# Side-chain replacements in a minibinder against a Streptomyces DUF4352 protein

Target, a DUF4352 domain-containing protein or one domain of it: MKRYEDHAQPSLDIFAPSDGNRLVAVEFTIVNTGTGTYSDLANQGTKVIDSTGQEHAAKPGDPTVGESMGVNILLRPGKQTTGWVIVDVPKDAKITAVTYQMDATGVDKERTGTWNLN

Starting binder, 87 residues: SEIERIRRYLEEIREILDEIRDLIERGPYRELVAFYNDLVDIFNKGGNDAGVRKFLLRTAKDFLDGLKILREKLERRAREEEYRRNN

Predicted complex (target, then binder):
């Protein structure tokens, strides 16, 4: 995880949070440190976790601070990609962690990263 | 037009989702369909906005390209499973 916006702004009205919610945004950089090409569909893997333990899934869209993470991840060794993911959370929710699950489709080996926000 | 291109990407995405339905685990499949449904909803509600079309052109194409790779992986896995059953 590179950056976290606890009060993100949608770049377009269609990305605005639902009534009673706020928008949060997470910037990831994914680096292929291996020797083979990494291939993944990254759109399914990001969640934020609130202080009650509830998970909130990412949705499509861009925050004002930058463009969304590419969905089709295809990285040769040593290559990287960076992008934002937006999530709707209840307005009063305290977000305590972010998780990213690699290869959520289950075809390849499953891996999960977790970042504590405190 | 941009609208016709977006519609075509979404149609191709749906076709691949139908093709892989029986090759992939139920949970991951539902998440892929949910993402597809989110893009369709964005297109239906906001497709008249140029910024929304730009987002959809980028994102639907990227999703389609990723699904083509996934389809190939799933088809390979299915052939390997069939070979093991027969040998």
């Amino acid at each position: 995880m590179k950056r976290y916006e606890d009060h993100a702004q949608p770049s377009l009205d269609i990305f605005a949070p639902s009534d009673g919610n706020r928008l949060v945004a997470v910037e990831f950089t994914i680096v292929n440190t291996g020797t083979g090409t990494y291939s993944d569909l990254a759109n399914q893997g990001t969640k934020v976790i609130d202080s009650t333990g509830q998970e909130h899934a990412a949705k499509p869209g861009d925050p004002t601070v930058g463009e969304s993470m590419g969905v089709n991840i295809l990285l040769r060794p040593g290559k990287q990609t960076t992008g934002w993911v937006i999530v709707d959370v209840p307005k009063d929710a305290k977000i305590t962690a972010v998780t990213y699950q690699m290869d959520a489709t289950g075809v390849d080996k499953e891996r999960t990263g977790t970042w504590n926000l405190n | 037009s941009e609208i016709e291109r977006i519609r075509r990407y979404l149609e191709e995405i749906r076709e691949i989702l139908d093709e892989i339905r029986d090759l992939i685990e139920r949970g991951p499949y539902r998440e892929l369909v949910a993402f597809y449904n989110d893009l369709v909803d964005i297109f239906n509600k906001g497709g008249n906005d140029a910024g929304v079309r730009k987002f959809l052109l980028r994102t639907a194409k990227d999703f389609l390209d990723g699904l083509k790779i996934l389809r190939e992986k799933l088809e390979r896995r299915a052939r390997e499973e069939e070979y093991r059953r027969n040998n």

The binder met the target mainly through its second and third helices. Helix 2 lay across target Q44, P60 and I14. Helix 3 ran from target I14 and F15, past V71 and N72, to L41, T105 and V107. Much of this site was loop, offering both nonpolar surface and exposed backbone.

All structures and outcomes here were computed, and none was measured. Each trial started from the baseline, meaning the best design up to that point, and was judged against it.

## Trial 1: V52I and F55L

Introducing V52I and F55L sharply lowered predicted affinity. Binder I52 still rested against target I14, as valine had. The F55 ring had spanned target F15, P60, G61 and D62, whereas leucine reached only F15. That lost coverage may have mattered, but so may the extra bulk at 52. Neither replacement was kept.

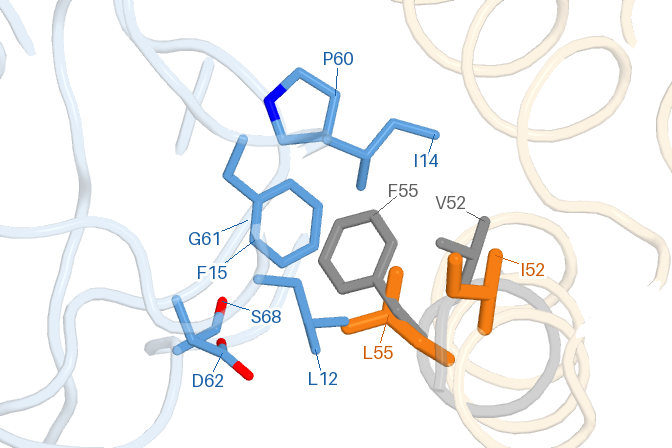
V52I and F55L near target I14, F15 and P60, with old side chains in gray, new ones in orange and target residues in blue. Only one of the repeated predictions is pictured each time, with dashes for its possible hydrogen bonds; the text counts only contacts that most of the models share.

## Trial 2: E31S and F35D

For E31S with F35D, binding was expected to fall. On helix 2, S31 stayed against target Q44 but lost the hydrogen bond made through the binder's backbone. D35 bonded to Q44 instead and remained beside target V71, giving up the ring's contacts with N43 and P60. A small carboxylate was probably a poor cover for that partly nonpolar patch. The pair was dropped.

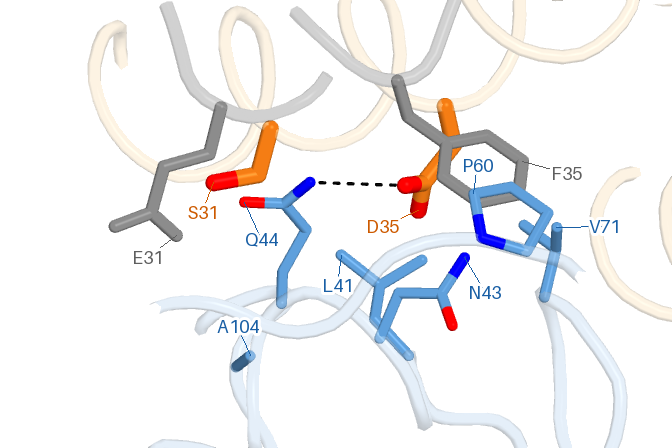
E31S and F35D with target N43, Q44, P60 and V71.

## Trial 3: V52D

The V52D variant was predicted to bind far less tightly than the baseline. Aspartate still lay against target I14, while binder K45 and F55 lost contacts nearby. The likely cost was stripping water from a charge beside a hydrocarbon side chain that could offer it no partner. Valine stayed.

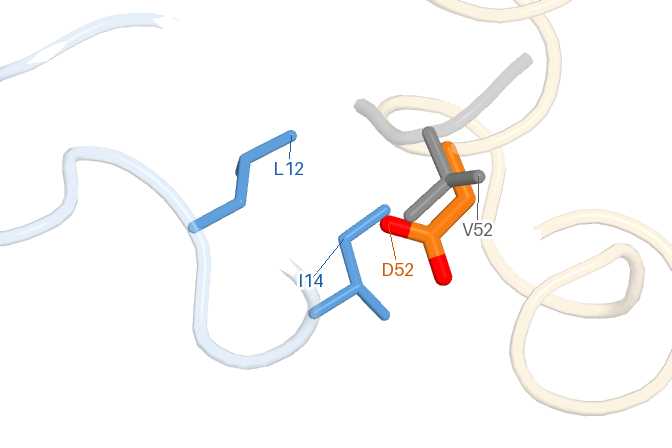
V52D beside target L12 and I14.

## Trial 4: F63Y and L67S

The prediction for F63Y with L67S was essentially unaltered binding. On helix 3, Y63 retained the phenylalanine's contact with target V71 and also reached L41. Binder residue 67 only grazed L41, whether leucine or serine. Both replacements could have been neutral, or their effects could have cancelled. The baseline was unchanged.

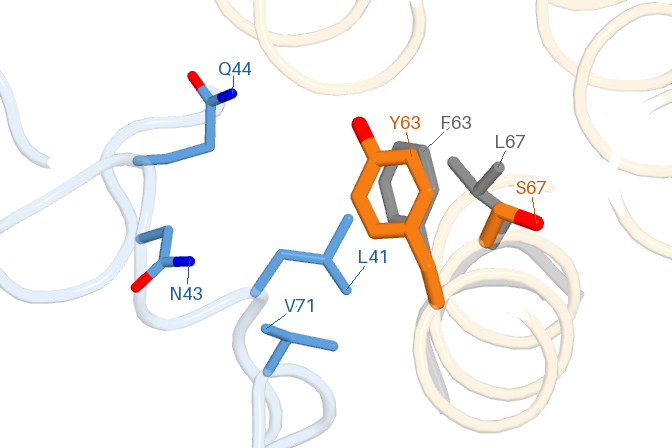
F63Y and L67S near target L41 and V71.

## Trial 5: E31Q and G66L

Adding E31Q and G66L reduced modelled affinity. Q31 kept the backbone hydrogen bond to target Q44 but no longer nestled against it. Binder G66 had only skimmed the target, whereas leucine pressed against target S39, D40, L41, V71 and I73. Meanwhile, binder D62 lost its hydrogen bonds to the backbone of target V71 and N72, suggesting that the added bulk had displaced helix 3. The pair was discarded.

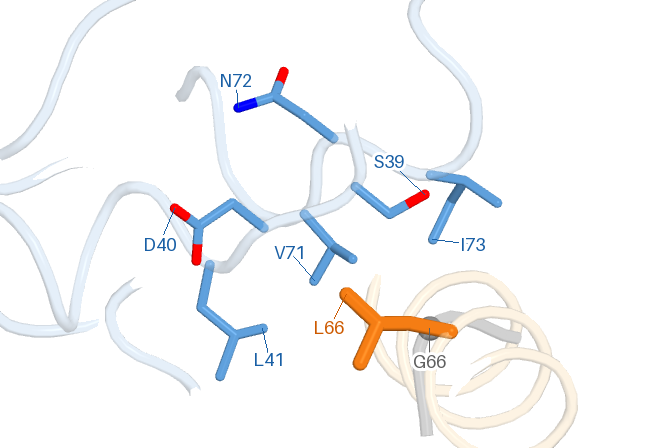
G66L among target S39, D40, L41, V71, N72 and I73.

## Trial 6: G66I

With G66I alone, the model expected binding to fall steeply. The complex could not be placed reliably, leaving no contacts to interpret. Together with the leucine result, this suggested that helix 3 passed too close to target L41 and N72 for a bulky side chain. Glycine was retained.

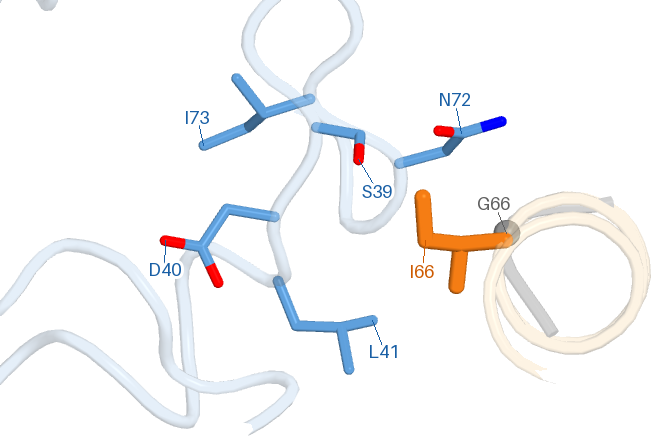
G66I with target S39, D40, L41, N72 and I73.

## Trial 7: I16V, E31Q, G51A and F63Y

The variant carrying I16V, E31Q, G51A and F63Y was predicted to bind more tightly than the baseline. Q31 hydrogen-bonded to the backbone of target Q44 and to K47, and touched A57. Unlike a charged glutamate, its amide could both donate and accept hydrogen bonds.

The new methyl of A51 met target L12, which glycine had hardly reached, and alanine also generally stabilizes helices. Y63 again extended to target L41, while residue 16, on helix 1, had no lasting target contact in either form. No single replacement could be credited, and all four entered the baseline.

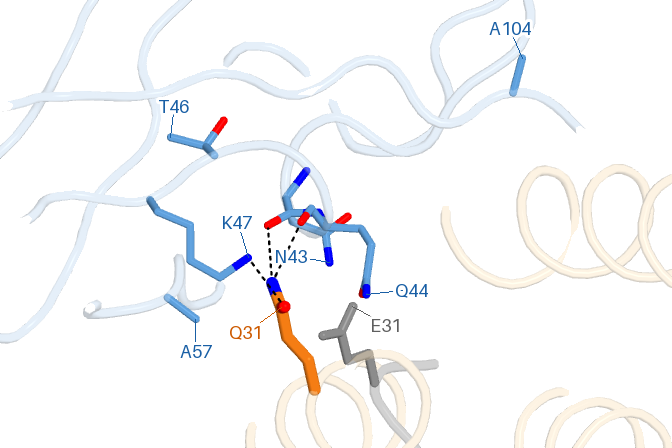
E31Q with target N43, Q44, K47 and A57.

## Trial 8: R58E

The model indicated improved binding for R58E. On helix 3, arginine had formed a salt bridge with target D62, whereas glutamate made no persistent target contact. The contacts did not explain the gain, though an exposed salt bridge often contributes little in water. R58E was carried forward.

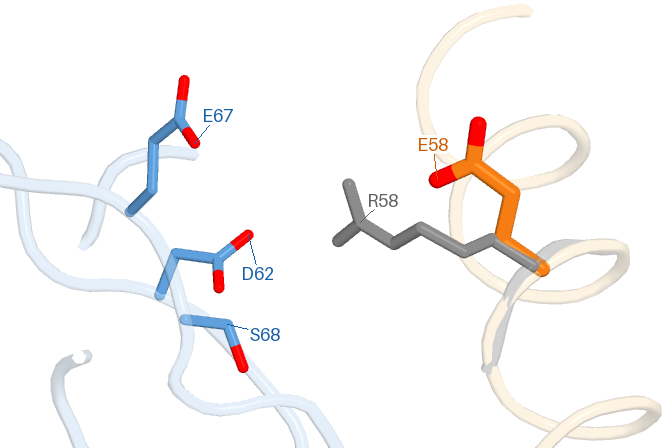
R58E near target D62, E67 and S68.

## Trial 9: I24M, Q31L, A51G and Y63F

Introducing I24M, Q31L, A51G and Y63F greatly lowered predicted affinity. Leucine at 31 could not reproduce the side-chain hydrogen bonds to target Q44 and K47, and G51 largely lost touch with target L12. M24, in a binder loop, preserved the contact with target T105, and F63 those with L41 and V71. Positions 31 and 51 were therefore the likelier causes. The set was rejected.

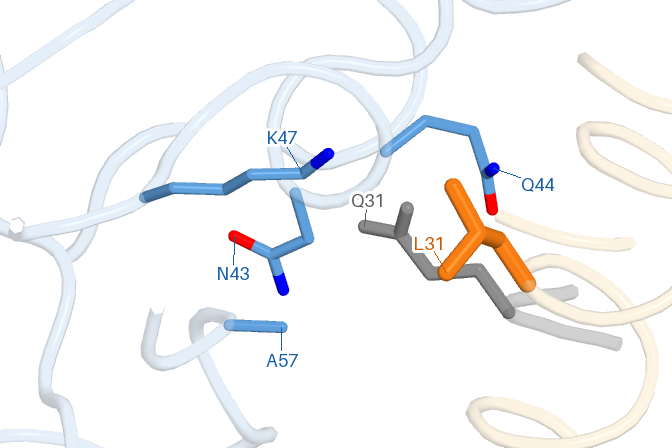
Q31L with target N43, Q44, K47 and A57.

## Trial 10: I42Y, F55Y, D62F and Y63F

For I42Y, F55Y, D62F and Y63F together, binding was expected to weaken. Y42 and Y55 kept their predecessors' contacts and added hydrogen bonds to the backbone of target P60 and G61, respectively. F63 sat much as tyrosine had. Binder F62, however, could not replace the aspartate's bonds to the backbone of target V71 and N72, a loss that may have outweighed the new bonds. None was adopted.

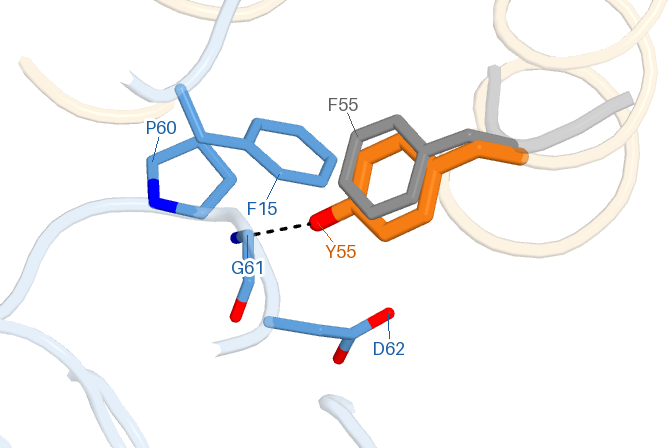
F55Y beside target F15, P60, G61 and D62.

## Trial 11: D62K and L67K

The D62K and L67K variant was predicted to bind much more weakly than the baseline. Binder K62 only brushed target V71 and N72. Lysine cannot accept hydrogen bonds from backbone amides as aspartate can, which plausibly undid this anchor. K67 found a hydrogen bond to target N72, but several contacts between helix 2 and target Q44 disappeared. The baseline stood.

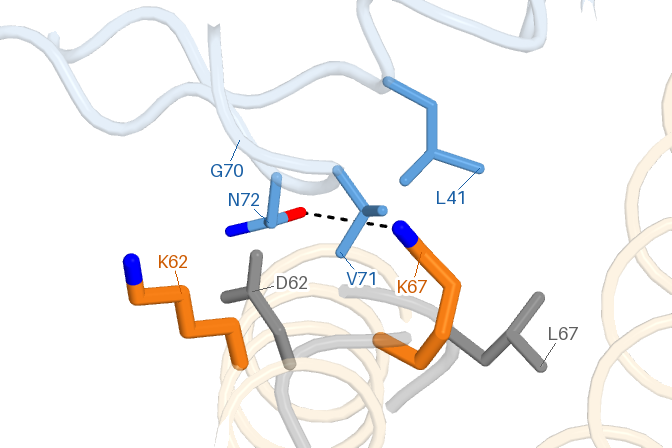
D62K and L67K near target L41, G70, V71 and N72.

## Trial 12: L32A, D38T, K45D and R77F

Modelling L32A, D38T, K45D and R77F gave about the same binding as before. A32 drew back from target Q44, T38 lay against target P60 as aspartate had, and residue 45 remained marginal to target I14. F77 lost the arginine's hydrogen bond to the backbone of target G106. These positions appeared tolerant, although offsetting effects were possible. The set was not kept.

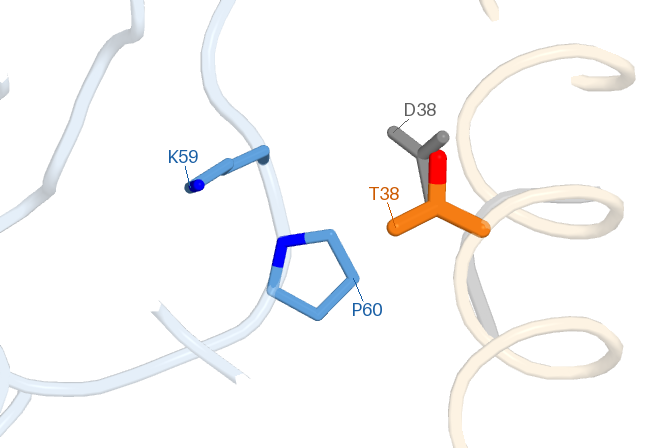
D38T beside target K59 and P60.

## Trial 13: I24M, F55W, D65E and I69R

Combining I24M, F55W, D65E and I69R cut modelled affinity severely. W55 preserved the phenylalanine's contacts and added a hydrogen bond to target D62. R69 still met target L74, E65 remained peripheral to target N72, and M24 slipped away from target T105. Binder P28 and Q31 also lost their hold on target Q44, so the binder may have shifted, but the cause was not isolated. All four were dropped.

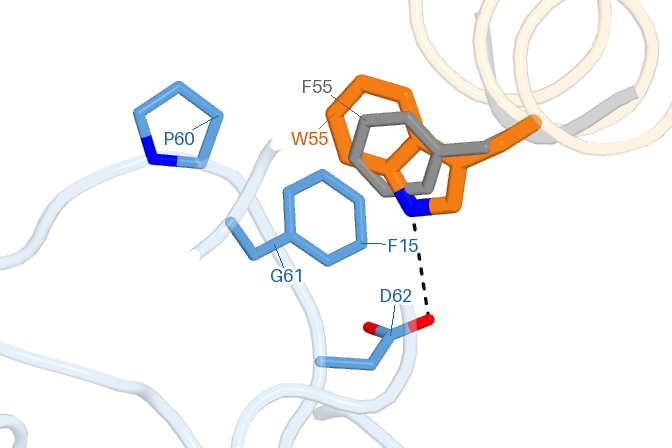
F55W with target F15, P60, G61 and D62.

## Trial 14: L67S

For L67S alone, the model expected binding to decline. Both side chains made only glancing contact with target L41, so the contacts offered no explanation. Leucine may have supported the binder's own helical fold. The neutral result in trial 4 might then have reflected compensation by F63Y, although the baselines differed. Leucine stayed.

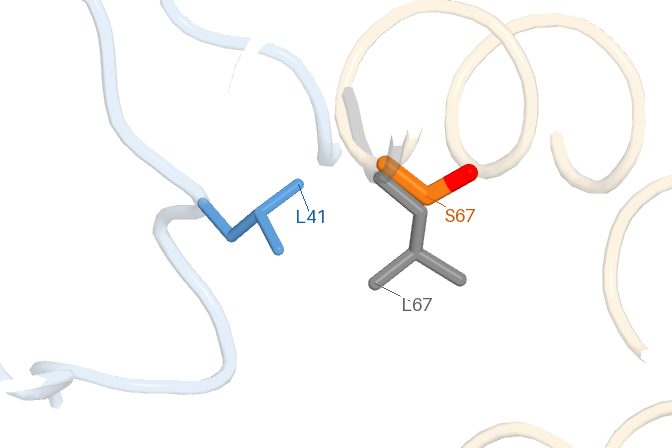
L67S near target L41.

## Trial 15: L32M and F35Y

The L32M and F35Y variant was predicted to bind more tightly than the baseline. M32 lay against target Q44, and Y35 covered target N43, K59, P60 and V71, just as their predecessors had. Binder Y63 lost its contact with target L41. The contacts did not account for the gain, though flexible methionine or a hydroxyl-bearing ring might have fitted this mixed polar and nonpolar surface better. Both joined the baseline.

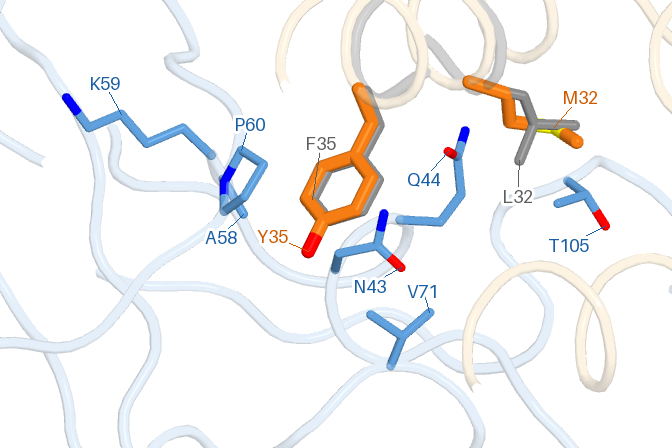
L32M and F35Y with target N43, Q44, K59, P60 and V71.

## Trial 16: Q31G, M32L, Y35L and A51G

The prediction for Q31G, M32L, Y35L and A51G was strongly impaired binding. G31 surrendered the hydrogen bonds to target Q44 and K47, although L32 bonded to Q44 through its own backbone. L35 retained only target P60 from the patch that tyrosine had covered, and G51 retreated from target L12. Lost packing and the helix-loosening effect of two glycines could each have contributed. The set was discarded.

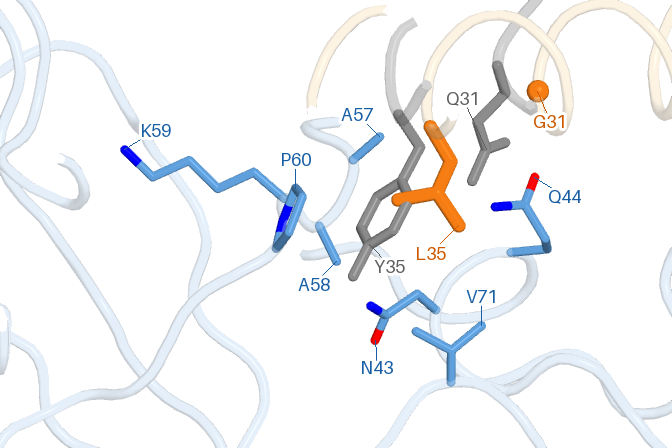
Q31G and Y35L near target N43, Q44, K59, P60 and V71.

## Trial 17: Q31F, Y35I, I42R and A51M

Introducing Q31F, Y35I, I42R and A51M drastically lowered predicted affinity. No dependable binding arrangement emerged, so the new contacts were unknown. The set removed the amide at 31 and the ring at 35, put a charge where I42 had met target I14, F15 and P60, and enlarged the residue facing target L12. Any of these could have been disruptive, and none was retained.

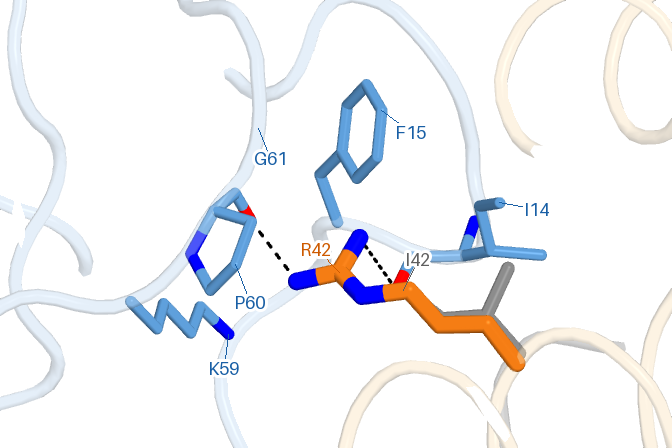
I42R with target I14, F15, K59, P60 and G61.

## Trial 18: Q31D and I42Y

For Q31D with I42Y, binding was expected to hold. D31 exchanged the glutamine's wider network for a salt bridge with target K47. Y42 kept the contacts with target I14, F15 and P60 and again bonded to the P60 backbone. The pair was tolerated, consistent with D62F having been the main problem in trial 10, but the baseline was not replaced.

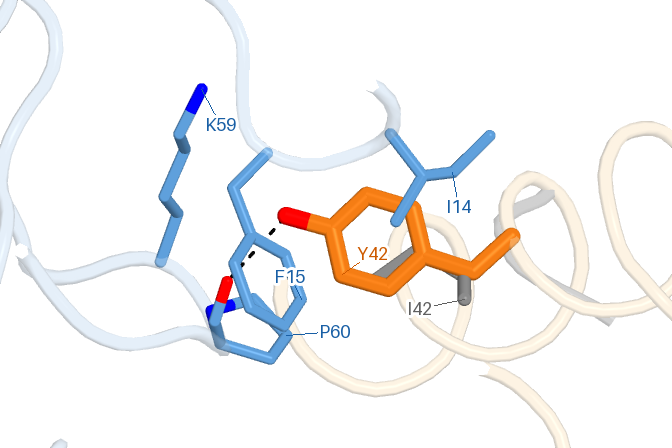
I42Y beside target I14, F15, K59 and P60.

## Trial 19: F55R

The F55R variant was predicted to bind about as tightly as the baseline. Arginine stayed against target F15, lost P60 and G61, and formed a salt bridge with target D62, which may have compensated. A ring was thus not essential at binder position 55, a further reason not to blame trial 1 on F55L alone. Phenylalanine remained.

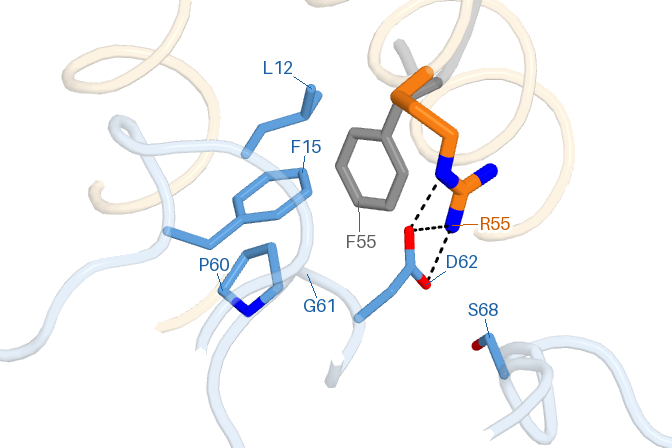
F55R with target F15, P60, G61 and D62.

## The resulting design

The best design came from trial 15 and carried I16V, E31Q, L32M, F35Y, G51A, R58E and F63Y. Its interface was modelled with confidence, and it was predicted to bind far better than the starting binder.

Final sequence: SEIERIRRYLEEIREVLDEIRDLIERGPYRQMVAYYNDLVDIFNKGGNDAAVRKFLLETAKDYLDGLKILREKLERRAREEEYRRNN

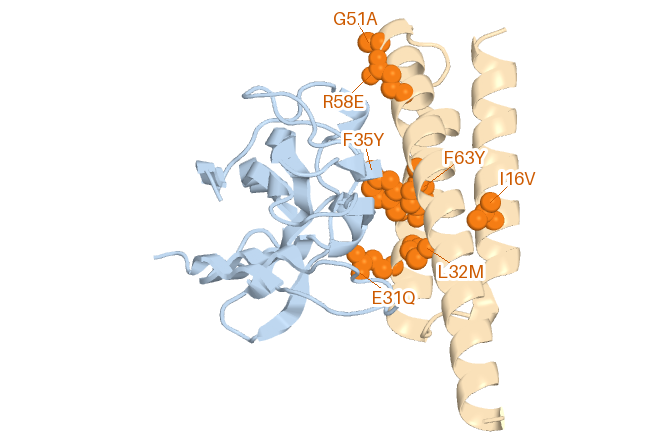
The final complex, with the target in pale blue, the binder in pale orange and side chains that differ from the start as orange spheres.

## What this target wants from a binder

On helix 2, the predictions favored an aromatic ring at binder position 35, spread over target N43, K59, P60 and V71. Tyrosine paired with M32 did best. Position 31 suited a polar side chain able to reach target Q44 or K47, preferably glutamine, with aspartate tolerated alongside Y42. Position 42 accommodated isoleucine or, in that pairing, tyrosine against target I14, F15 and P60.

On helix 3, the predictions favored small nonpolar residues facing target L12 and I14, namely alanine at 51 and valine at 52. Position 55 accepted phenylalanine or arginine against target F15. Binder D62 appeared to anchor the helix to the backbone of target V71 and N72, with Y63 alongside and G66 allowing a close approach. Glutamate was preferred to arginine at 58, and leucine to serine at 67, for reasons the contacts did not reveal.

The clearest things to avoid were aspartate at 52 and bulk at 66. Replacing binder D62 or removing the ring at 35 also accompanied weaker predicted binding every time, though always among other replacements. Extra contacts and salt bridges were unreliable guides, and the predictions gave them little reward when the existing fit was disturbed.